# Nanobody variants against a gamma carbonic anhydrase family protein

The target was a gamma carbonic anhydrase family protein from Chloroflexota.

Target sequence: MIRSLKGSTPIVHSSAYVSEAAYLIGEVEIGENSSIWPGAVLRGDTGKIVVGKNTNIQDNSVVHADNGAHIGDGVTLGHGVVCHARSVGANSLLGNGCTVNDGAEIGEGSIIASGAVVLEEVKIPPGSLVVGIPAKVLGPTTARHREMIQSTGEHYVQRGREYKAEGLE

Starting nanobody, numbered sequentially along the chain: QVQLQESGGGLVQAGGSLRLSCAASGSISRFNSMGWYRQAPGKEREFVAAIDSGGDTDYRDSVKGRFTISRDNAKNTVYLQMNSLKPEDTAVYYCAAFRRSGSDARVYWGQGTQVTVSS

Here is the predicted structure of the unmutated complex.
């Protein structure tokens, strides 16, 4: 479901997959080969939401931030993620059920563990493994962790093509 | 259920060595990485060393060259060899294992082992 608000309509690249059960409203941009899965909500009413290329926003996840959001390339938002981040750097993974509170910035190549809660305005350095409630940087991600994030992103590009071919948008 | 049990801690004089072991209740080949973290009284838990499933390692700058992380898949065990120990290395040392399955990303913790370095 793609809906306009106050003259702004979501712009979805023709190669992107957007589920018919997803809800995009207002100032939203979805880049090449990105995928938005069933039950996901991207609400661009208090600032522009930009989603880069090869990014997947999985089932029942929410993107809404008070001053807009920039989600980089090759990012994975797992299932049921609440994302109020100002930015999520490229090649990062937000694990299932995590919450990123308003104004937080997630550095590129980072992993937010499942169920973690990143507090308001927290700035996570690039390449961070982040856990807990409240979330803390546990240590660096490895090159192999980041390769696996990239592999997950490639998998979702292919899965999005399959869903488009089945008419599930 | 993942269980991690540390051993090998103790009291040692500055300049000495200790070897920590972390035994897992199951195959460690299922973890994307394993590592060692430490927490001194009144301080936050901090990264010490990690080893991933491919054998690539990473270290906190202050221990690089003194500490070596290694793994033995047959024994489902990760080791931390600690040489040239300093009083500032005194802490409870925790083993951790990181497992990712799809978009699920979890860290499992051991109970910790005390390392005390006397001057």
């Amino acid at each position: 479901m793609i809906r306009s608000l106050k003259g702004s309509t979501p712009i979805v690249h023709s190669s992107a997959y957007v589920s018919e059960a997803a809800y995009l409203i207002g100032e939203v941009e979805i880049g090449e080969n990105s995928s938005i899965w069933p039950g996901a909500v991207l609400r661009g009413d208090t600032g522009k939401i930009v989603v880069g290329k090869n990014t997947n926003i999985q089932d029942n996840s929410v993107v809404h931030a008070d001053n807009g959001a920039h989600i980089g390339d090759g990012v994975t938002l797992g299932h049921g993620v609440v994302c109020h981040a100002r930015s999520v750097g490229a090649n990062s993974l937000l694990g299932n059920g995590c919450t990123v509170n308003d104004g937080a910035e997630i550095g590129e190549g980072s992993i937010i563990a499942s169920g973690a809660v990143v507090l308001e305005e927290v700035k996570i350095p690039p390449g961070s493994l982040v856990v807990g409630i409240p979330a803390k940087v546990l240590g660096p991600t490895t090159a192999r962790h980041r390769e696996m994030i990239q592999s997950t992103g490639e998998h979702y590009v292919q899965r999005g093509r399959e869903y488009k071919a089945e008419g599930l948008e | 259920q993942v269980q991690l049990q540390e051993s090998g801690g103790g009291l040692v004089q500055a300049g000495g060595s200790l070897r920590l072991s972390c035994a897992a209740s199951g195959s460690i080949s299922r973890f994307n990485s394993m590592g060692w973290y430490r927490q001194a009284p009144g301080k936050e838990r901090e990264f010490v060393a990690a080893i991933d499933s491919g054998g690539d390692t990473d270290y906190r700058d202050s221990v690089k060259g003194r500490f070596t992380i290694s793994r033995d898949n047959a024994k489902n065990t990760v080791y931390l060899q600690m040489n040239s120990l300093k009083p500032e290395d005194t802490a409870v040392y925790y083993c951790a294992a990181f497992r990712r399955s799809g978009s699920d990303a979890r860290v499992y913790w051991g109970q910790g082992t005390q390392v005390t370095v006397s001057s």

All structures and binding changes described here were computed, and none was measured in the lab.

1. R100Y, in the binder's CDR3, left computed binding about where it was. Arg100 had rested against target Leu93 and Met148, with hydrogen bonds to Thr152 and the Met148 backbone. Tyrosine gave up the backbone bond, kept the rest and also reached target Ile149. Extra nonpolar contact may have offset the lost bond. The starting design remained the incumbent, the best design so far.

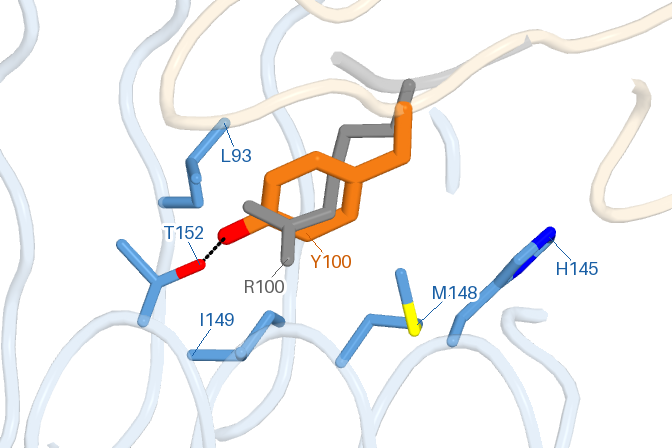
R100Y, with the old side chain in gray, the new one in orange, and target Leu93, Met148, Ile149 and Thr152 in blue. The close-ups each come from a single predicted structure, whose polar contacts are dashed; the discussion ignores those that don't recur across predictions.

2. With N32L in CDR1 and G102Y in CDR3, computed binding went down. Asn32 had only grazed target His145 and Met148, whereas leucine lay against both and Arg144. Gly102 had brushed target Leu93, and tyrosine met Thr152 and His155 instead. Binder Asp52 gained a hydrogen bond to the target's Arg144 backbone, while binder Arg100 lost its bond to Met148. These mostly fuller contacts did not explain the decline.

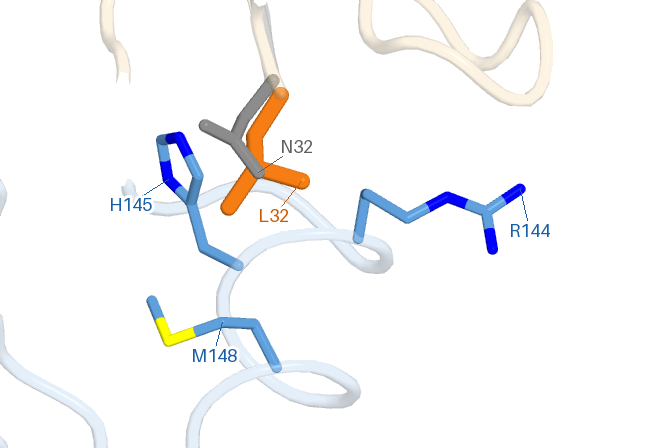
N32L beside target Arg144, His145 and Met148.

3. The CDR2 swaps D52Y and S53D were computed to be unfavorable. Tyr52 lay against target Thr142 and Arg144 as the aspartate had, and Asp53 turned a marginal contact with Arg144 into a salt bridge. Binder Arg106 also reached target Ser114. However, binder Ser33 lost its hydrogen bond to target His145, and binder Phe47 came away from Gly139 and Pro140. Those losses may have outweighed the new charge pair.

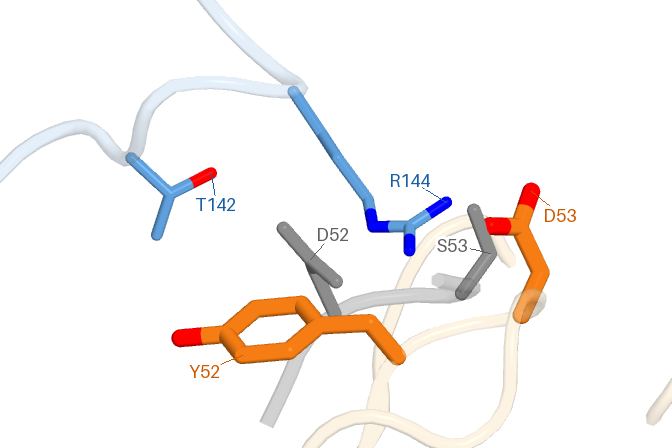
D52Y and S53D with target Thr142 and Arg144.

4. D104P, in CDR3, made the modelled interface deteriorate sharply. Asp104 had formed a hydrogen bond with target Ser114, and the mutant could not be placed reliably on the target. Proline has no side-chain group for that bond and restricts the backbone, so it may also have disturbed the backbone hydrogen bonds made by its binder neighbors, Ser103 and Ala105.

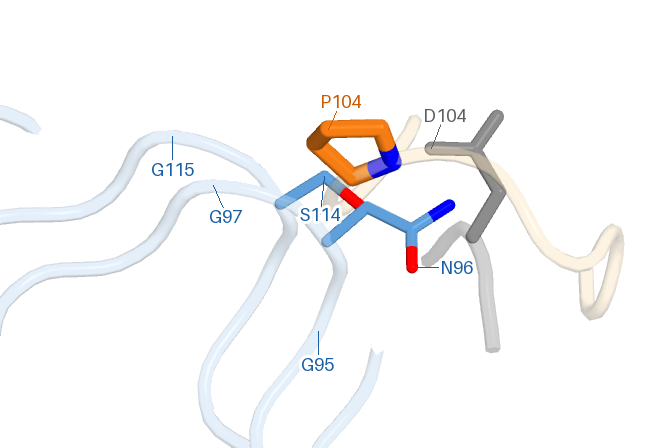
D104P laid onto the earlier design's pose, near target Gly95, Asn96 and Ser114.

5. Combining S33N in CDR1 with S103A in CDR3 lowered computed binding. Asn33 preserved the hydrogen bond that serine had made to target His145. Ala103 kept the backbone pairing with target Asn96 but, lacking a hydroxyl, lost the side-chain bonds to Gln58 and Asn96. That loss was a plausible cause, although neither swap was tested alone.

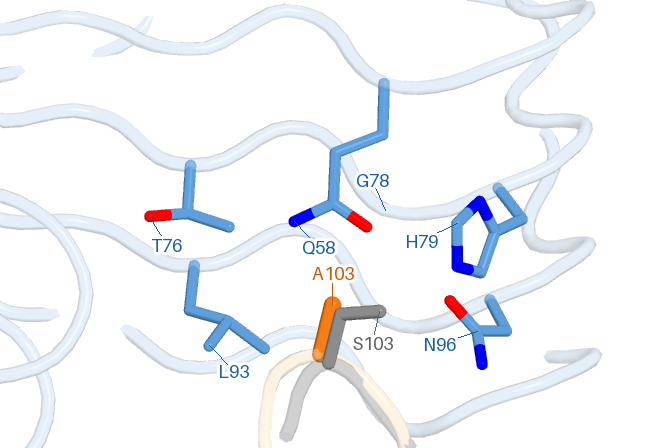
S103A among target Gln58, Gly78, His79 and Asn96.

6. The CDR3 mutant carrying F98V and D104R was computed to be strongly unfavorable. The Phe98 ring had sat against target Ile111, Leu129 and His145, and the shorter valine only skimmed the last two. Arg104 lost the hydrogen bond to target Ser114 and made just glancing contact there and at Asn96. A new bond from binder Asp52 to the target's Arg144 backbone apparently could not make up for thinner nonpolar and polar contacts.

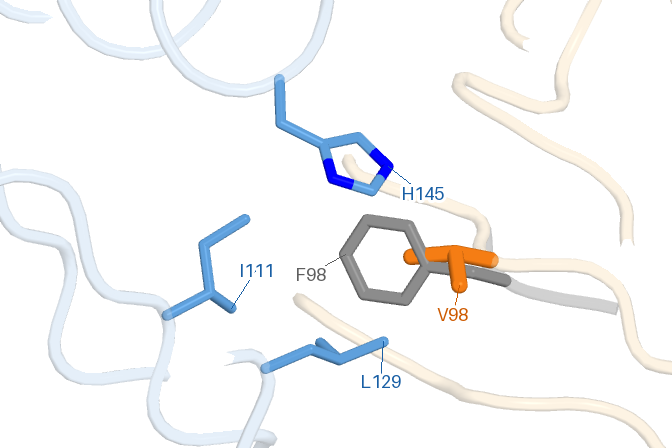
F98V facing target Ile111, Leu129 and His145.

7. With S103L alone, computed binding went down steeply. Ser103 had hydrogen-bonded to Gln58 and Asn96 in the target's loops, and no dependable bound arrangement emerged for the mutant. Leucine cannot make those side-chain bonds, and its branched, nonpolar bulk probably suited this polar site poorly.

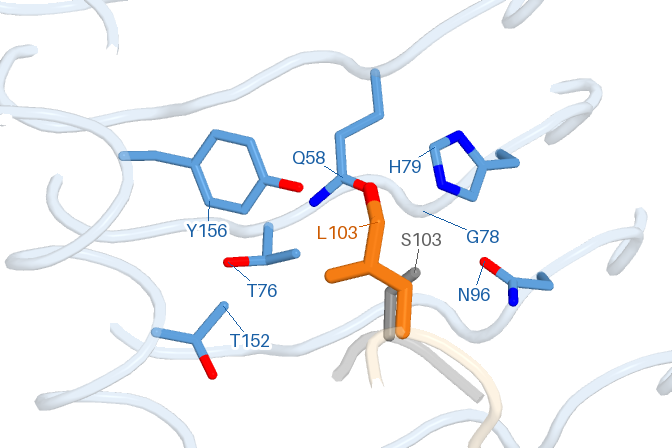
S103L with target Gln58, His79, Asn96 and Tyr156.

8. S103Q together with D104Y caused a large deterioration of the modelled interface. The swaps replaced adjacent side chains that had bonded to target Gln58, Asn96 and Ser114. The mutant's placement was too uncertain for new contacts to be read. Larger residues may have been hard to fit along this closely held stretch of CDR3, but their separate effects were unknown.

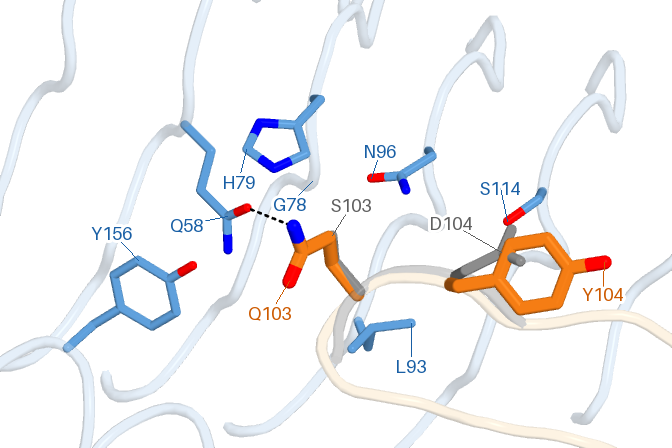
S103Q and D104Y near target Gln58, Asn96 and Ser114.

9. With D58Y in CDR2, computed binding went up. Binder Asp58 had leaned on target Pro140, whereas tyrosine lay against Thr142 and hydrogen-bonded to the backbone of Ala143, at the start of a target helix. Binder Arg106 also gained contact with target Ser114. The long ring with its polar tip seemed suited to spanning a gap that aspartate could not. This mutant became the incumbent.

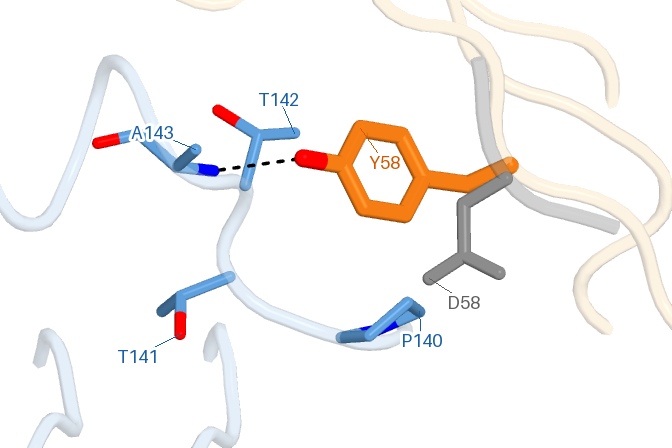
D58Y alongside target Pro140, Thr141, Thr142 and Ala143.

10. N32S and S103T together improved the modelled interface. Ser32 exchanged the asparagine's contact with target Met148 for a hydrogen bond to His145. Thr103 kept the backbone pairing with target Asn96, made a side-chain bond to Asn96 in place of serine's bond to Gln58, and nestled against Gly78. Both new residues offered a small hydroxyl side chain to polar partners, and either could have supplied the gain. Both joined D58Y in the incumbent.

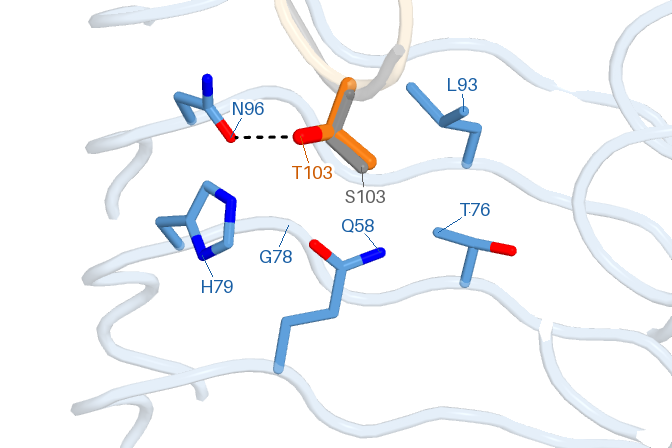
S103T surrounded by target Gln58, Gly78, His79 and Asn96.

11. The pair T103Q and D104M was computed to be unfavorable. Gln103 retained the backbone pairing with target Asn96, hydrogen-bonded to Gln58 and His79, and fitted against all of these and Gly78. Met104 lost the aspartate's bond to target Ser114 and scarcely reached the surface. Since position 103 stayed well engaged, the loss at 104 was the likelier cause, though the pair could not establish that.

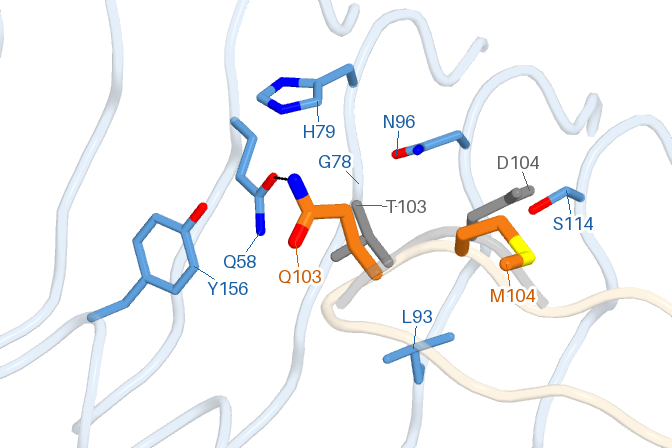
T103Q and D104M with target Gln58, His79, Asn96 and Ser114.

12. When Y58L was combined with A105N in CDR3, computed binding fell a long way. Leu58 still touched target Pro140 and Thr142, as tyrosine did in the incumbent, but could not bond to the Ala143 backbone. Asn105 kept its backbone bonds to target Ser114 and added contact with Ile111, and the binder's Thr103 backbone gained a bond to Ser114. Meanwhile, binder Phe98 left target His145, and binder Arg100 lost its bond to the Met148 backbone. The missing tyrosine hydroxyl, crowding from Asn105, or both could have been responsible.

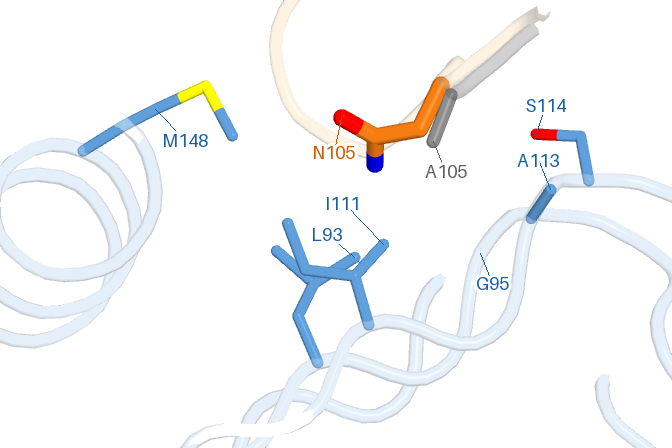
A105N near target Leu93, Ile111, Ala113 and Ser114.

13. D52Y, this time alone, was computed to be highly unfavorable. In the incumbent, Asp52 sat against target Thr142 and Arg144 and hydrogen-bonded to Thr142 and the Arg144 backbone. Tyrosine bonded to the target's Pro140 backbone instead and lay along Pro140, Thr142 and His145. Binder Ser33 and Tyr58 lost their bonds to target His145 and Ala143, respectively, and binder Phe47 parted from Gly139. Similar losses around Ser33 and Phe47 in mutant 3 suggested that the large ring shifted the binder's seating.

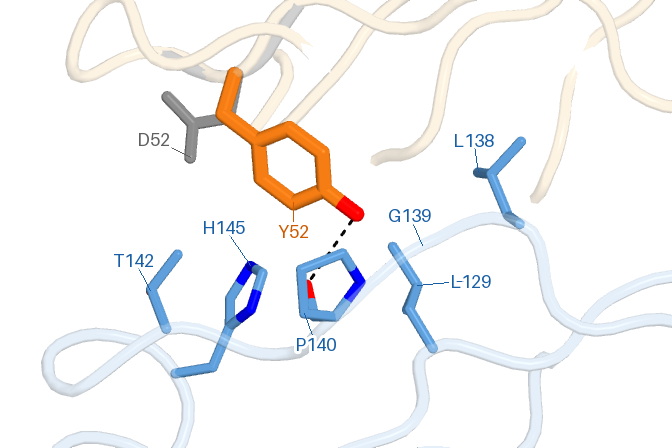
D52Y, with the old binder laid onto the new pose, beside target Pro140, Thr142 and His145.

14. D52H sent computed binding sharply down. Histidine kept only the contact with target Thr142 and made none of the aspartate's hydrogen bonds. Again, the bonds from binder Ser33 to target His145 and from binder Tyr58 to target Ala143 disappeared. Even a smaller ring seemed unable to replace a compact carboxylate, a group well suited to accepting hydrogen bonds at the start of a helix.

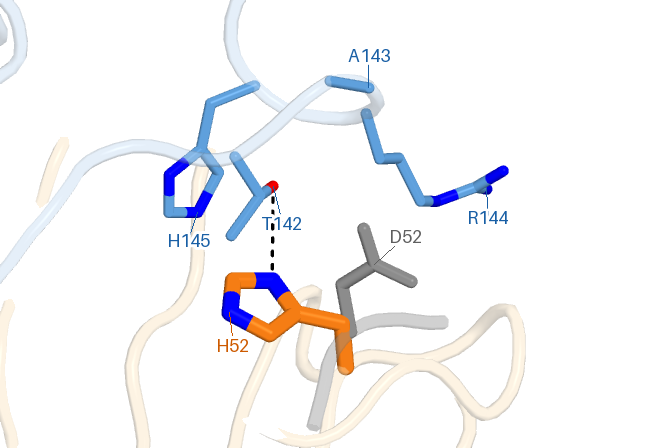
D52H next to target Thr142, Ala143, Arg144 and His145.

15. With S32R and D52R, the modelled interface deteriorated severely. The prediction gave no trustworthy position for the binder, leaving the new contacts unknown. The swaps removed small residues that had bonded to target Thr142, Arg144 and His145. Long, positive side chains near target Arg144 could have brought both crowding and charge repulsion.

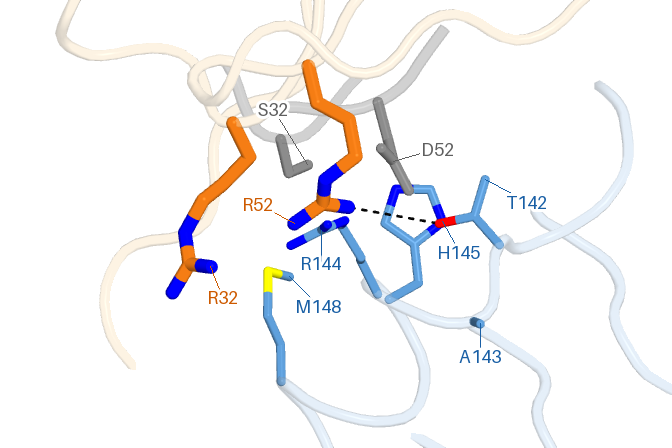
S32R and D52R with target Thr142, Arg144, His145 and Met148.

16. S32T was computed to be roughly neutral. Threonine gave up serine's hydrogen bond to target His145 and instead rested against Arg144, His145 and Met148. Broader contact with the helix may have balanced the lost bond. The incumbent kept Ser32.

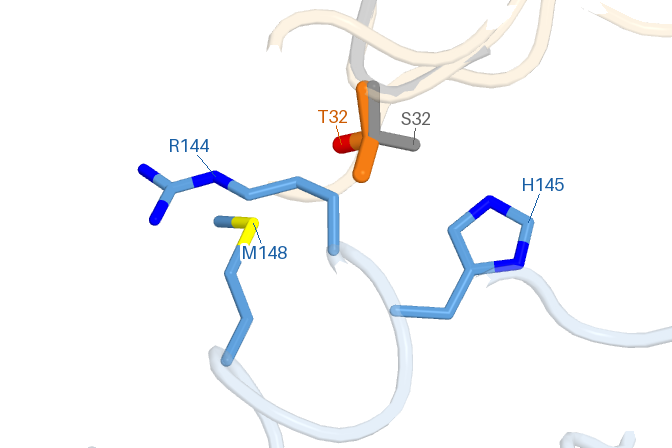
S32T against target Arg144, His145 and Met148.

17. R100F with T103S raised computed binding. Phe100 lost arginine's hydrogen bonds but kept contact with target Leu93 and Met148 and extended it to Ile111, His145 and Ile149. Target Thr152 found a new hydrogen-bond partner in the backbone of binder Gly102. Ser103 gave up threonine's contact with target Gly78, regained the bond to Gln58 and stayed bonded to Asn96. The phenyl ring plausibly suited its largely nonpolar patch, but tyrosine there had been neutral and neither swap was isolated. Both were kept.

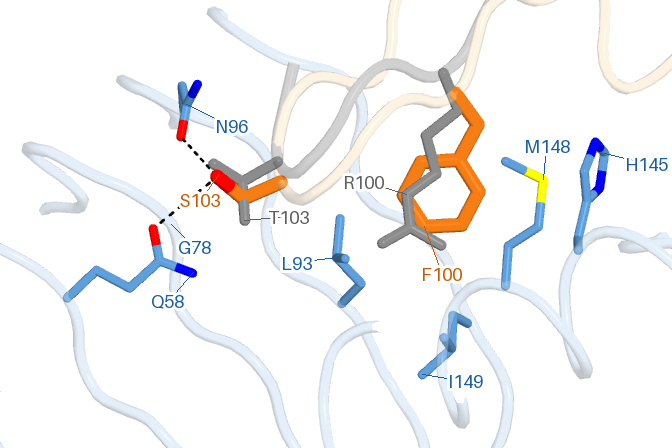
R100F and T103S with target Gln58, Leu93, Asn96, Met148 and Ile149.

Mutant 17 was the best design overall, with a confidently modelled interface and computed binding far above that of the start. It carried N32S, D58Y and R100F, position 103 having returned to serine.

Final sequence: QVQLQESGGGLVQAGGSLRLSCAASGSISRFSSMGWYRQAPGKEREFVAAIDSGGDTYYRDSVKGRFTISRDNAKNTVYLQMNSLKPEDTAVYYCAAFRFSGSDARVYWGQGTQVTVSS

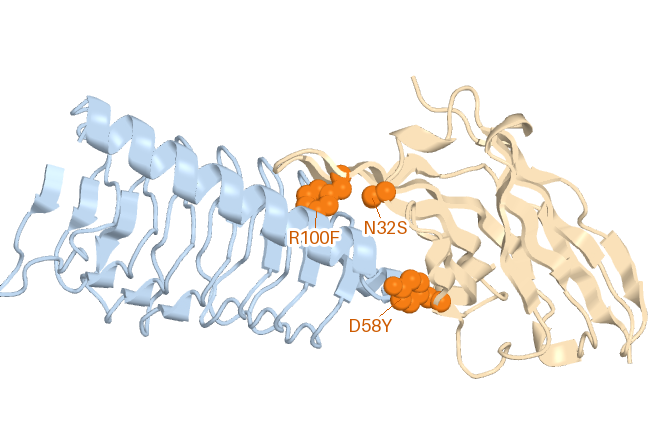
The whole final complex, with the target in pale blue, the binder in pale orange and the side chains that differ from the start as orange spheres.

Around the start of the target helix, from Thr142 to His145, the predictions favored small polar binder residues. Aspartate was preferred at 52, where it bonded to Thr142 and the Arg144 backbone, while serines at 32, 33 and 53 bonded to His145 or Arg144. Threonine served about equally well at 32. At binder position 58, the predictions favored tyrosine, which could both cover target Pro140 and Thr142 and reach the Ala143 backbone.

Over the target's nonpolar patch of Leu93, Ile111, Leu129, Met148 and Ile149, the favored design placed phenylalanines at 98 and 100. Its framework residues Tyr37, Phe47 and Trp109, which were never varied, covered target Leu138 to Pro140. Against the target loops bearing Gln58, Asn96 and Ser114, the predictions favored serine or threonine at binder position 103, followed by Asp104 and Ala105, a stretch held by both side-chain and backbone hydrogen bonds.

The clearest things to avoid, on the evidence of single swaps, were a ring at binder position 52, leucine at 103 and proline at 104. Every mutant that replaced Asp52 or Asp104 had lower computed binding, and added contact often failed to help the modelled interface when neighboring hydrogen bonds were lost.